# Tuning a nanobody against a HicB family antitoxin

The target is a type II toxin-antitoxin system HicB family antitoxin from a Patescibacteria bacterium, possibly just one domain of it.

Target sequence: MTNNLNLNLSVSIFKEGKYFIAYSSALDISTAGKTFEESKKRFNEVVQIFFEETSKKGKLEETLSNLGWQKIKQQWSPPTFISHIQEEIRVQVPA

Starting nanobody (VHH), 122 residues: QVQLQESGGGLVQAGDSLRLSCTTSGSSFSLFNMGWFRQAPGEEREFGASINTDGRTNYADSVKGRFTISRDNAKNTVYLQMNSLKAEDTAVYYCAASLRASGFRAEDALYWGQGTQVTVSS

Computed backbone of the complex, before any changes:
Amino acid sequence: MTNNLNLNLSVSIFKEGKYFIAYSSALDISTAGKTFEESKKRFNEVVQIFFEETSKKGKLEETLSNLGWQKIKQQWSPPTFISHIQEEIRVQVPA
Amino acid sequence: QVQLQESGGGLVQAGDSLRLSCTTSGSSFSLFNMGWFRQAPGEEREFGASINTDGRTNYADSVKGRFTISRDNAKNTVYLQMNSLKAEDTAVYYCAASLRASGFRAEDALYWGQGTQVTVSS
Repeated sequence: MTNNLNLNLSVSIFKEGKYFIAYSSALDISTAGKTFEESKKRFNEVVQIFFEETSKKGKLEETLSNLGWQKIKQQWSPPTFISHIQEEIRVQVPA
Repeated sequence: QVQLQESGGGLVQAGDSLRLSCTTSGSSFSLFNMGWFRQAPGEEREFGASINTDGRTNYADSVKGRFTISRDNAKNTVYLQMNSLKAEDTAVYYCAASLRASGFRAEDALYWGQGTQVTVSS
């Protein structure tokens, strides 16, 4: 028996060398693709695996709680996403 | 469903080298960060090495410089090359797969192999 979940997750995609990394802080999951589109596709696949496998093992609620999710009225909500910002920070590094 | 199978363990002398392999069943291998853990008798399972989907590696201090983890996505296989083996390396070695980004901890592994014994005699 399969339950469908529609989740809105914040996903960061950034480039590291030749790879595009897709990362979700709410799930602490990342994966890599050779292109932007591949990284998005692979990310959807790993999210599916994450929920499927943790549910099969009976660990979904414990895992989500440890990631800071809250269960409200029988629905799991991710940690509240506030902002993504880029800041210029000056540092001095000893020579 | 993913199944992990280790191979390559055995009895060797201190100073010898040994290469472990871990093969996965299925086509999803490239999506996982892969790792090797080890457990000596009476001890907790201890992190050894990991390799992320983008090829980045991490090693425990106790094996750094002696062990090398690598992966071959075309063969659905992760390897652990163990050089300069010491008696202290004697343990059951486990292959593990995880999706977690912030490090490779045993509690975050989604799949475990059955383990392969490595025994290093003096």

The target site combines strands, carrying Glu16, Tyr19, Ile21, Tyr23 and Asp28 through Ala32, with a helical surface that includes Arg42, Glu45, Val46, Ile49, Phe50, Glu53 and Lys57. The binder's CDR1 meets the helical part, CDR2 meets the strands, and CDR3 spans both. Numbering is sequential along each chain.

All structures and binding effects here are predicted by computer, not measured. Each design mutates the parent, meaning the best binder so far.

## Design 1: T53A

With T53A in place, the binder is predicted to hold the target about as before. In CDR2, Thr53 only grazes the target's Thr31 and Ala32. Alanine does likewise and also brushes Tyr19, while the binder's Leu31 gains a backbone hydrogen bond to Thr31. Threonine seems to contribute little, and the parent stays.

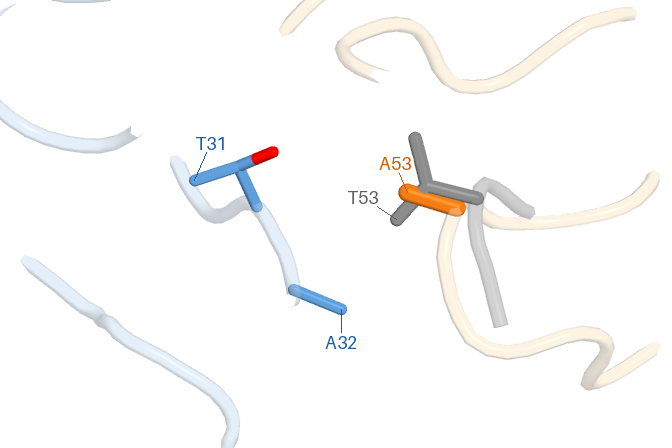
T53A beside the target's Thr31 and Ala32, with the old side chain gray, the new one orange and target residues blue. In every panel, a dashed line is a polar contact in that particular model; a bond that most other predictions lack is treated as absent in the text.

## Design 2: D54N/L99V/D108N

Introducing D54N/L99V/D108N should leave predicted binding roughly intact. In CDR2, Asn54 replaces a like-charge encounter with the target's Glu16 with a hydrogen bond. In CDR3, Val99 keeps leucine's contacts with the target's Val46 and Phe50 but trades Ile49 for Ile29. Position 108 makes no lasting contact either way. Individual effects could be masking each other, and none is kept.

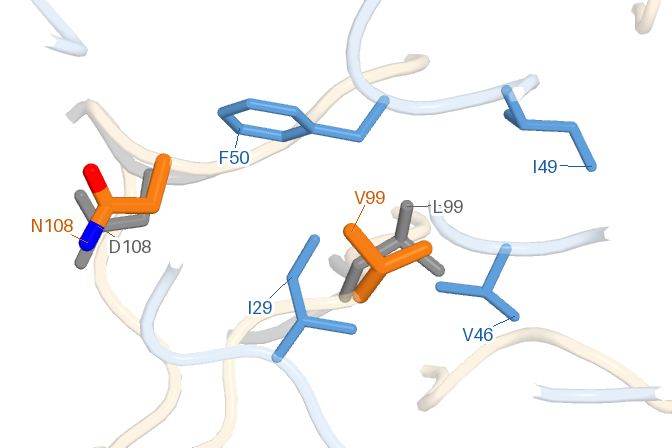
L99V and D108N, with the target's Ile29, Val46, Ile49 and Phe50.

## Design 3: D54E

Predicted affinity for D54E is essentially unaltered. Asp54 rests on the target's Tyr19 and Ile21, close to the negative Glu16. The longer glutamate loses Ile21 and keeps the like-charge pairing, so the Ile21 contact appears dispensable. The parent stays.

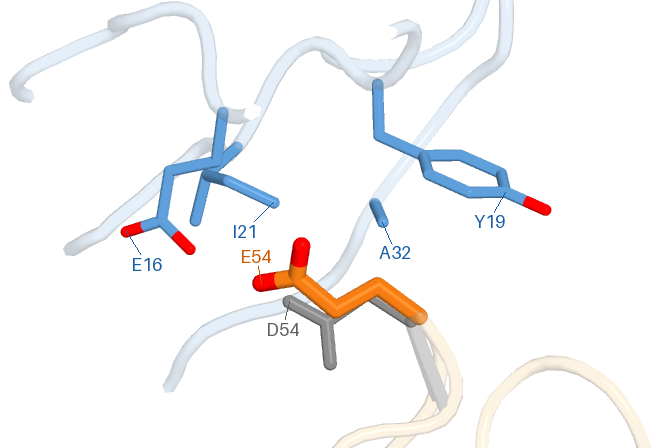
D54E with the target's Glu16, Tyr19, Ile21 and Ala32.

## Design 4: Y111P

The Y111P variant appears in the model to bind less strongly than the parent. Tyr111, in CDR3, both packs against the target's Glu53 and hydrogen-bonds to it. Proline has neither the reach nor the hydroxyl, and loses steady contact. A new backbone hydrogen bond from the binder's Ala109 to the target's Lys57 apparently cannot compensate, and the mutation is dropped.

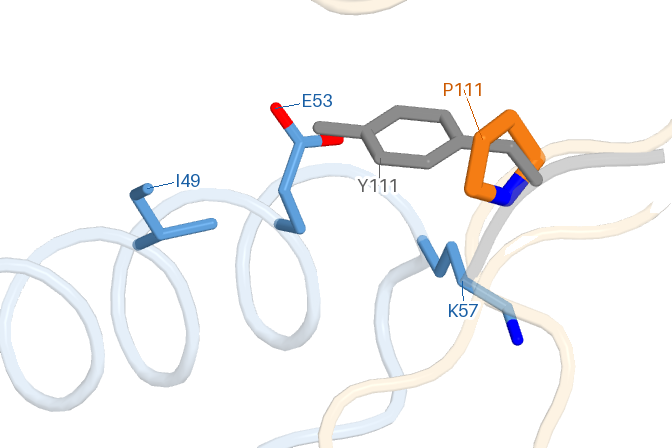
Y111P with the target's Ile49, Glu53 and Lys57.

## Design 5: D54W/R100H/A101F

In the modelled complex, D54W/R100H/A101F binds about as favorably as the parent. Trp54 hydrogen-bonds to the target's Glu16 and extends its packing to Ala32. In CDR3, His100 still touches the target's Asp28 but loses arginine's salt bridge. Phe101 keeps the backbone hydrogen bond to Asp28 and the Tyr23 contact, leaving Ile29 for Phe14, Asp28 and Ser30. Extra packing may offset the lost charge pair. The parent stays.

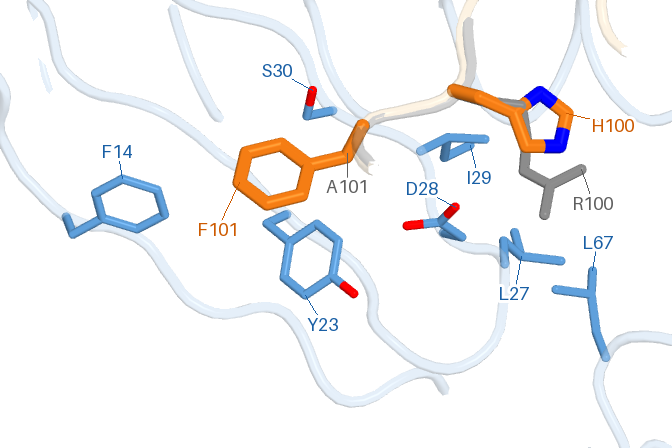
A101F and R100H, with target residues including Phe14, Tyr23, Asp28 and Ser30.

## Design 6: A101G

Once A101G is made, the binder is predicted to bind far more loosely. The backbone hydrogen bond to the target's Asp28 survives, but packing against Tyr23 and Ile29 vanishes with alanine's methyl group. That small group probably fills useful space, and glycine may also make the loop floppier. Alanine stays.

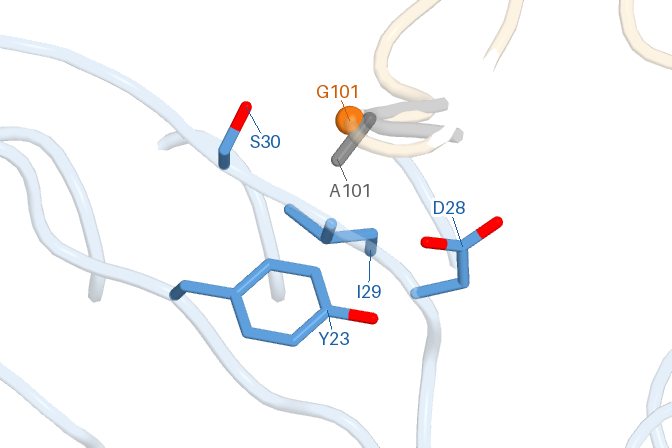
A101G with the target's Tyr23, Asp28, Ile29 and Ser30.

## Design 7: L110P

Introducing L110P is expected to lower binding sharply. Leu110, in CDR3, lies against the target's Glu53 and hydrogen-bonds through its backbone to Lys57. With proline, no reliable bound structure emerges. Its ring may force the backbone out of shape, though there are no contacts to confirm this. Leucine stays.

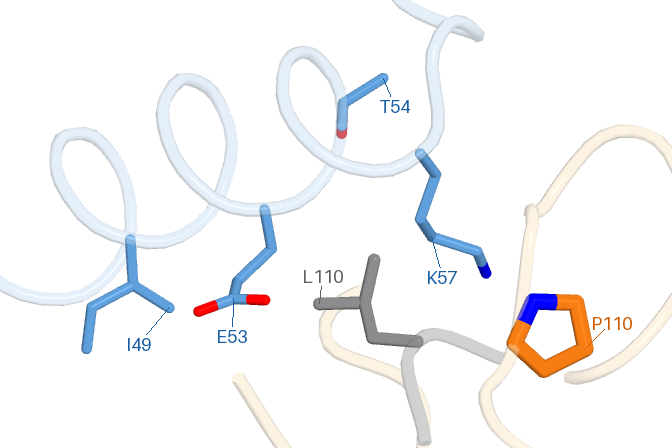
L110P with the target's Ile49, Glu53, Thr54 and Lys57.

## Design 8: S30H/R56T/L99D

Predicted affinity for S30H/R56T/L99D is severely compromised, and the binder's placement becomes uncertain. In the parent, CDR1's Ser30 skims the target's Arg42, CDR2's Arg56 forms a salt bridge with Glu16, and Leu99 sits on Val46, Ile49 and Phe50. Putting aspartate on that greasy patch is a plausible culprit, but so is removing the salt bridge. All three mutations are discarded.

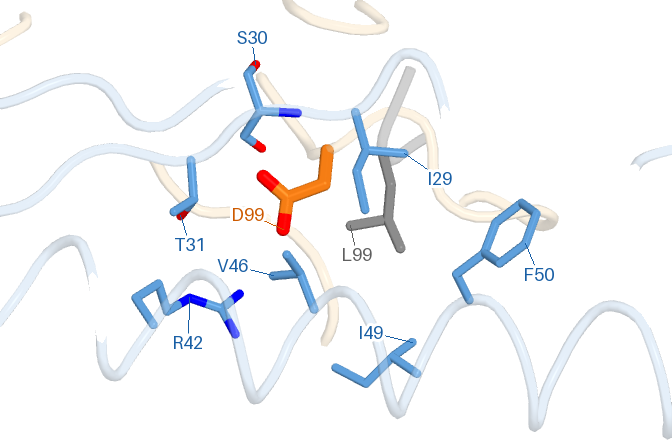
L99D with target residues including Val46, Ile49 and Phe50.

## Design 9: D54N

On its own, D54N seems to match the parent in predicted strength. Asparagine keeps the packing on the target's Tyr19 and Ile21 and hydrogen-bonds to Glu16. Removing a repulsion sounds helpful, but perhaps the binder's nearby Arg56 already tempers it. The parent stays.

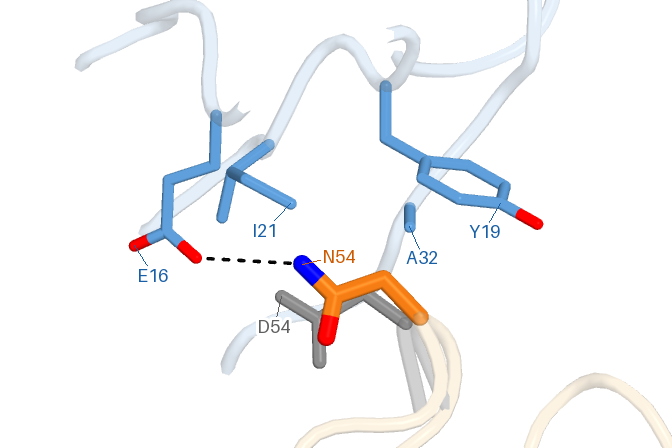
D54N with the target's Glu16, Tyr19, Ile21 and Ala32.

## Design 10: L99R

In the model, L99R binds far less favorably than the parent and finds no dependable position on the target. Leucine's partners, the target's Val46, Ile49 and Phe50, offer nothing to satisfy a long, charged side chain. Together with Design 8, this suggests the patch dislikes charge of either sign. Arginine is dropped.

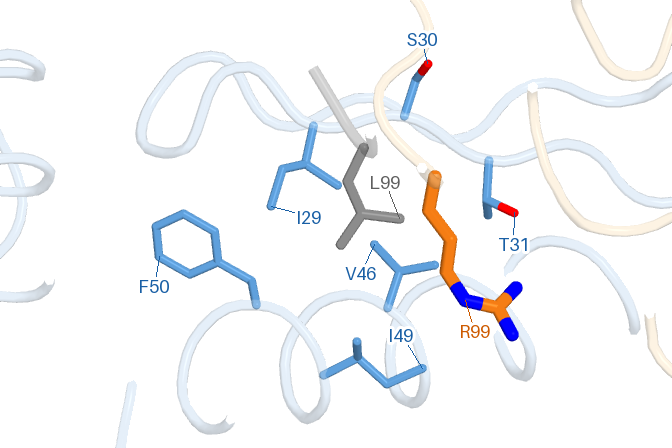
L99R with target residues including Ile29, Val46, Ile49 and Phe50.

## Design 11: L99V

With L99V alone, the binder is predicted to grip the target more tightly. Valine keeps the target's Val46 and Phe50 and exchanges Ile49 for Ile29, while the binder's Ala109 gains a backbone hydrogen bond to Lys57. A shorter, branched side chain may sit better between strand and helix. The contacts don't explain why Design 2 showed no such gain. This becomes the parent.

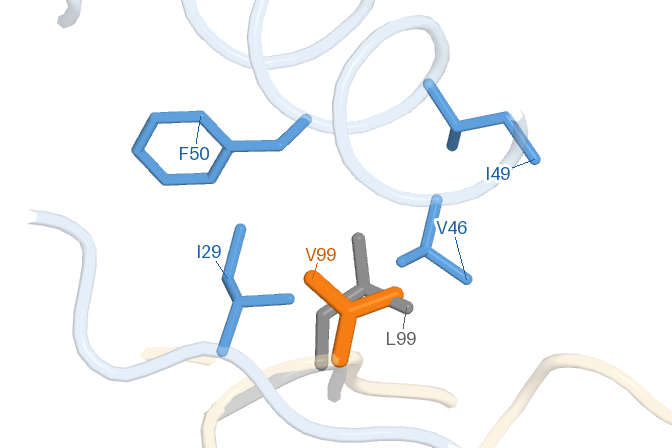
L99V with the target's Ile29, Val46, Ile49 and Phe50.

## Design 12: S30A/T53A/G55D

Introducing S30A/T53A/G55D raises predicted binding. In CDR2, Gly55 had no steady partner, whereas Asp55 packs against and hydrogen-bonds to the target's Tyr19. Ala53 gives up a hydrogen bond that threonine makes in this parent to the backbone of the target's Ala32. Ala30 touches the target only lightly, and the binder's Leu31 gains a backbone hydrogen bond to Thr31. No mutation can be credited alone, and all three enter the new parent.

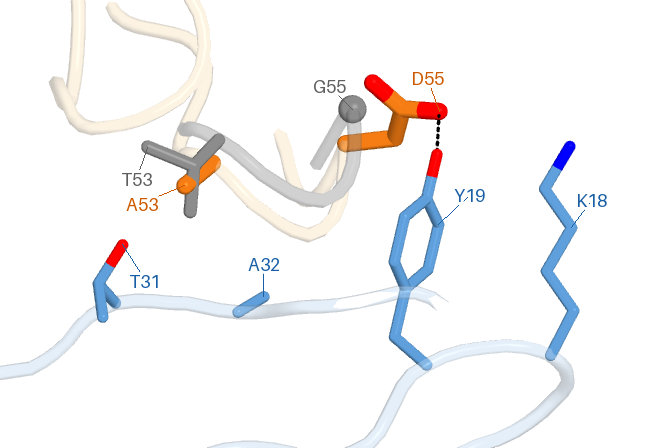
T53A and G55D, with the target's Lys18, Tyr19, Thr31 and Ala32.

## Design 13: S102Y

Predicted affinity for S102Y is reduced. Ser102, in CDR3, holds the target's Asp28 through both backbone and side chain. Tyrosine keeps the backbone bond and packs on Tyr23 and Asp28, but loses the side-chain bond. A short hydroxyl seems to suit this carboxylate better than a ring does, so serine stays.

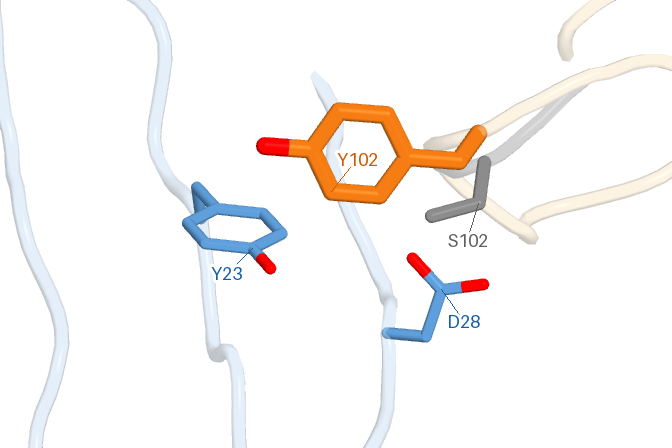
S102Y with the target's Tyr23 and Asp28.

## Design 14: L31S/F32L/L110S

The L31S/F32L/L110S variant looks about as strong as the parent in the model. In CDR1, Ser31 trades packing on the target's Glu45 and Val46 for a hydrogen bond to Glu45, and Leu32 only grazes Ile49, where phenylalanine packed. Ser110 preserves leucine's contacts. Meanwhile the binder's Val99 picks up Ile49 and Arg100 picks up Phe50, perhaps making up the difference. The parent stays.

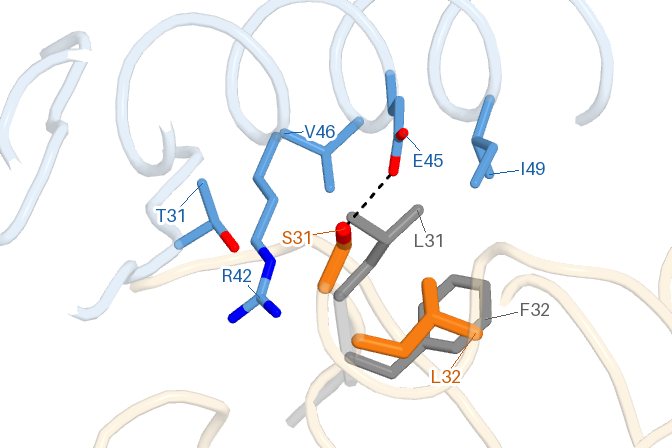
L31S and F32L, with the target's Thr31, Arg42, Glu45, Val46 and Ile49.

## Design 15: D54A/D55Q/V99I

In the modelled complex, D54A/D55Q/V99I binds about as well as the parent. Ala54 sheds both the repulsion with the target's Glu16 and the Ile21 contact. Gln55 still packs on Tyr19, without the hydrogen bond. Ile99 reproduces valine's contacts, including a backbone hydrogen bond to the target's Ser30, so either branched residue seems to fit. Nothing is carried forward.

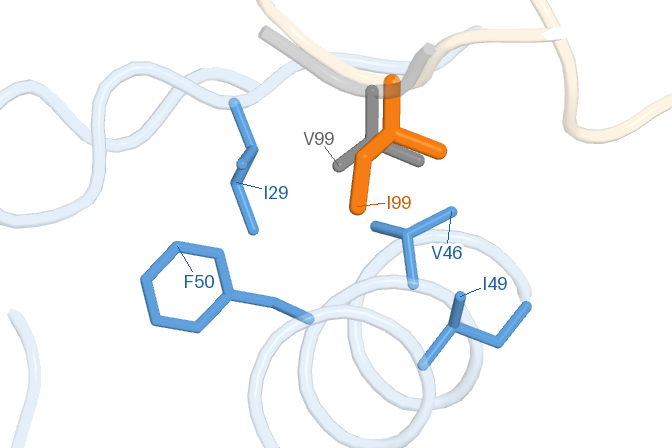
V99I with the target's Ile29, Val46, Ile49 and Phe50.

## Design 16: S102F

Once S102F is made, the binder is expected to bind more loosely. Phenylalanine packs on the target's Tyr23 but forfeits both of serine's hydrogen bonds to Asp28. As with tyrosine, aromatic packing appears a poor exchange here, and serine stays.

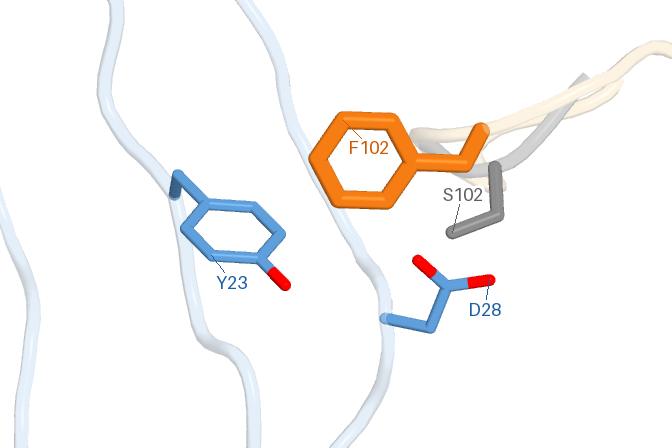
S102F with the target's Tyr23 and Asp28.

## Design 17: N33H

Introducing N33H is predicted to strengthen binding. Asn33, in CDR1, has no lasting contact with the target. Histidine hydrogen-bonds to both the backbone and the side chain of the target's Ser30. Its ring probably reaches polar groups that asparagine misses, and this becomes the parent.

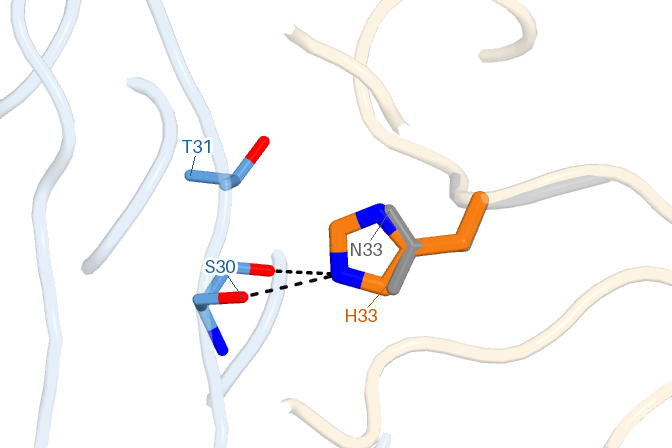
N33H with the target's Ser30 and Thr31.

## Design 18: L31F/D54T/R100Y

Predicted affinity for L31F/D54T/R100Y falls steeply. Phe31 keeps leucine's partners, and Thr54 retains its packing without the like charge. Tyr100 rests on the target's Phe50, abandoning arginine's salt bridge, hydrogen bond and packing with Asp28. The binder's Val99 also loses Phe50, and Ala101 loses Ile29. Disruption of CDR3 is the likeliest cause, though R100Y is not tested alone. The parent stays.

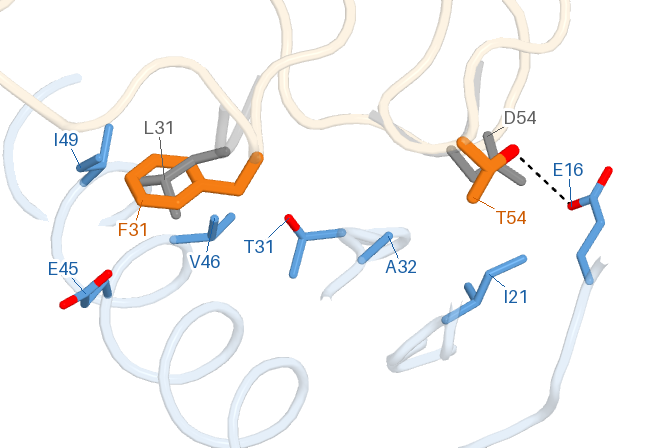
L31F and D54T, with target residues including Glu16, Ile21, Thr31, Glu45 and Val46.

## Design 19: L31V

The L31V variant seems about level with the parent in predicted binding. Valine keeps the backbone hydrogen bond to the target's Thr31 and packing on Arg42 and Val46. It loses Glu45, which instead hydrogen-bonds to the binder's Ser28. The position appears to tolerate a smaller side chain, and the parent stays.

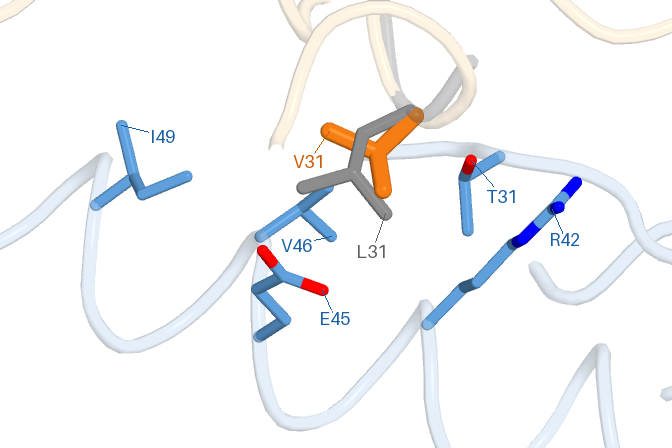
L31V with the target's Thr31, Arg42, Glu45, Val46 and Ile49.

## What this target wants

The best binder is Design 17, carrying S30A/N33H/T53A/G55D/L99V. It is predicted to bind far better than the starting nanobody, with a confidently modelled interface.

Final sequence: QVQLQESGGGLVQAGDSLRLSCTTSGSSFALFHMGWFRQAPGEEREFGASINADDRTNYADSVKGRFTISRDNAKNTVYLQMNSLKAEDTAVYYCAASVRASGFRAEDALYWGQGTQVTVSS

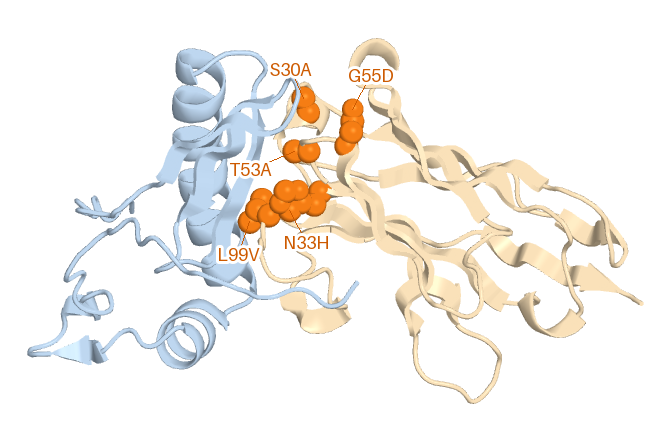
The final complex, with the target pale blue, the binder pale orange and side chains that differ from the start as orange spheres.

The predictions favor a CDR3 anchored at positions 99 to 102. They prefer a branched hydrophobic residue at 99, valine or perhaps isoleucine, against the target's Ile29, Val46 and Phe50. Arg100 and Ser102 supply polar partners for the target's Asp28, while position 101 needs at least a methyl group for packing. Farther along, Tyr111 suits the target's Glu53.

Outside CDR3, they favor histidine at 33 for hydrogen bonding to the target's Ser30. Ala30, Ala53 and Asp55 help as a group, while Arg56 pairs with the target's Glu16. Binder positions 31 and 54 look more forgiving.

The predictions argue against charge at 99, glycine at 101, aromatic rings at 102 and proline at 110 or 111, and more tentatively against changes that pull position 100 away from the target's Asp28.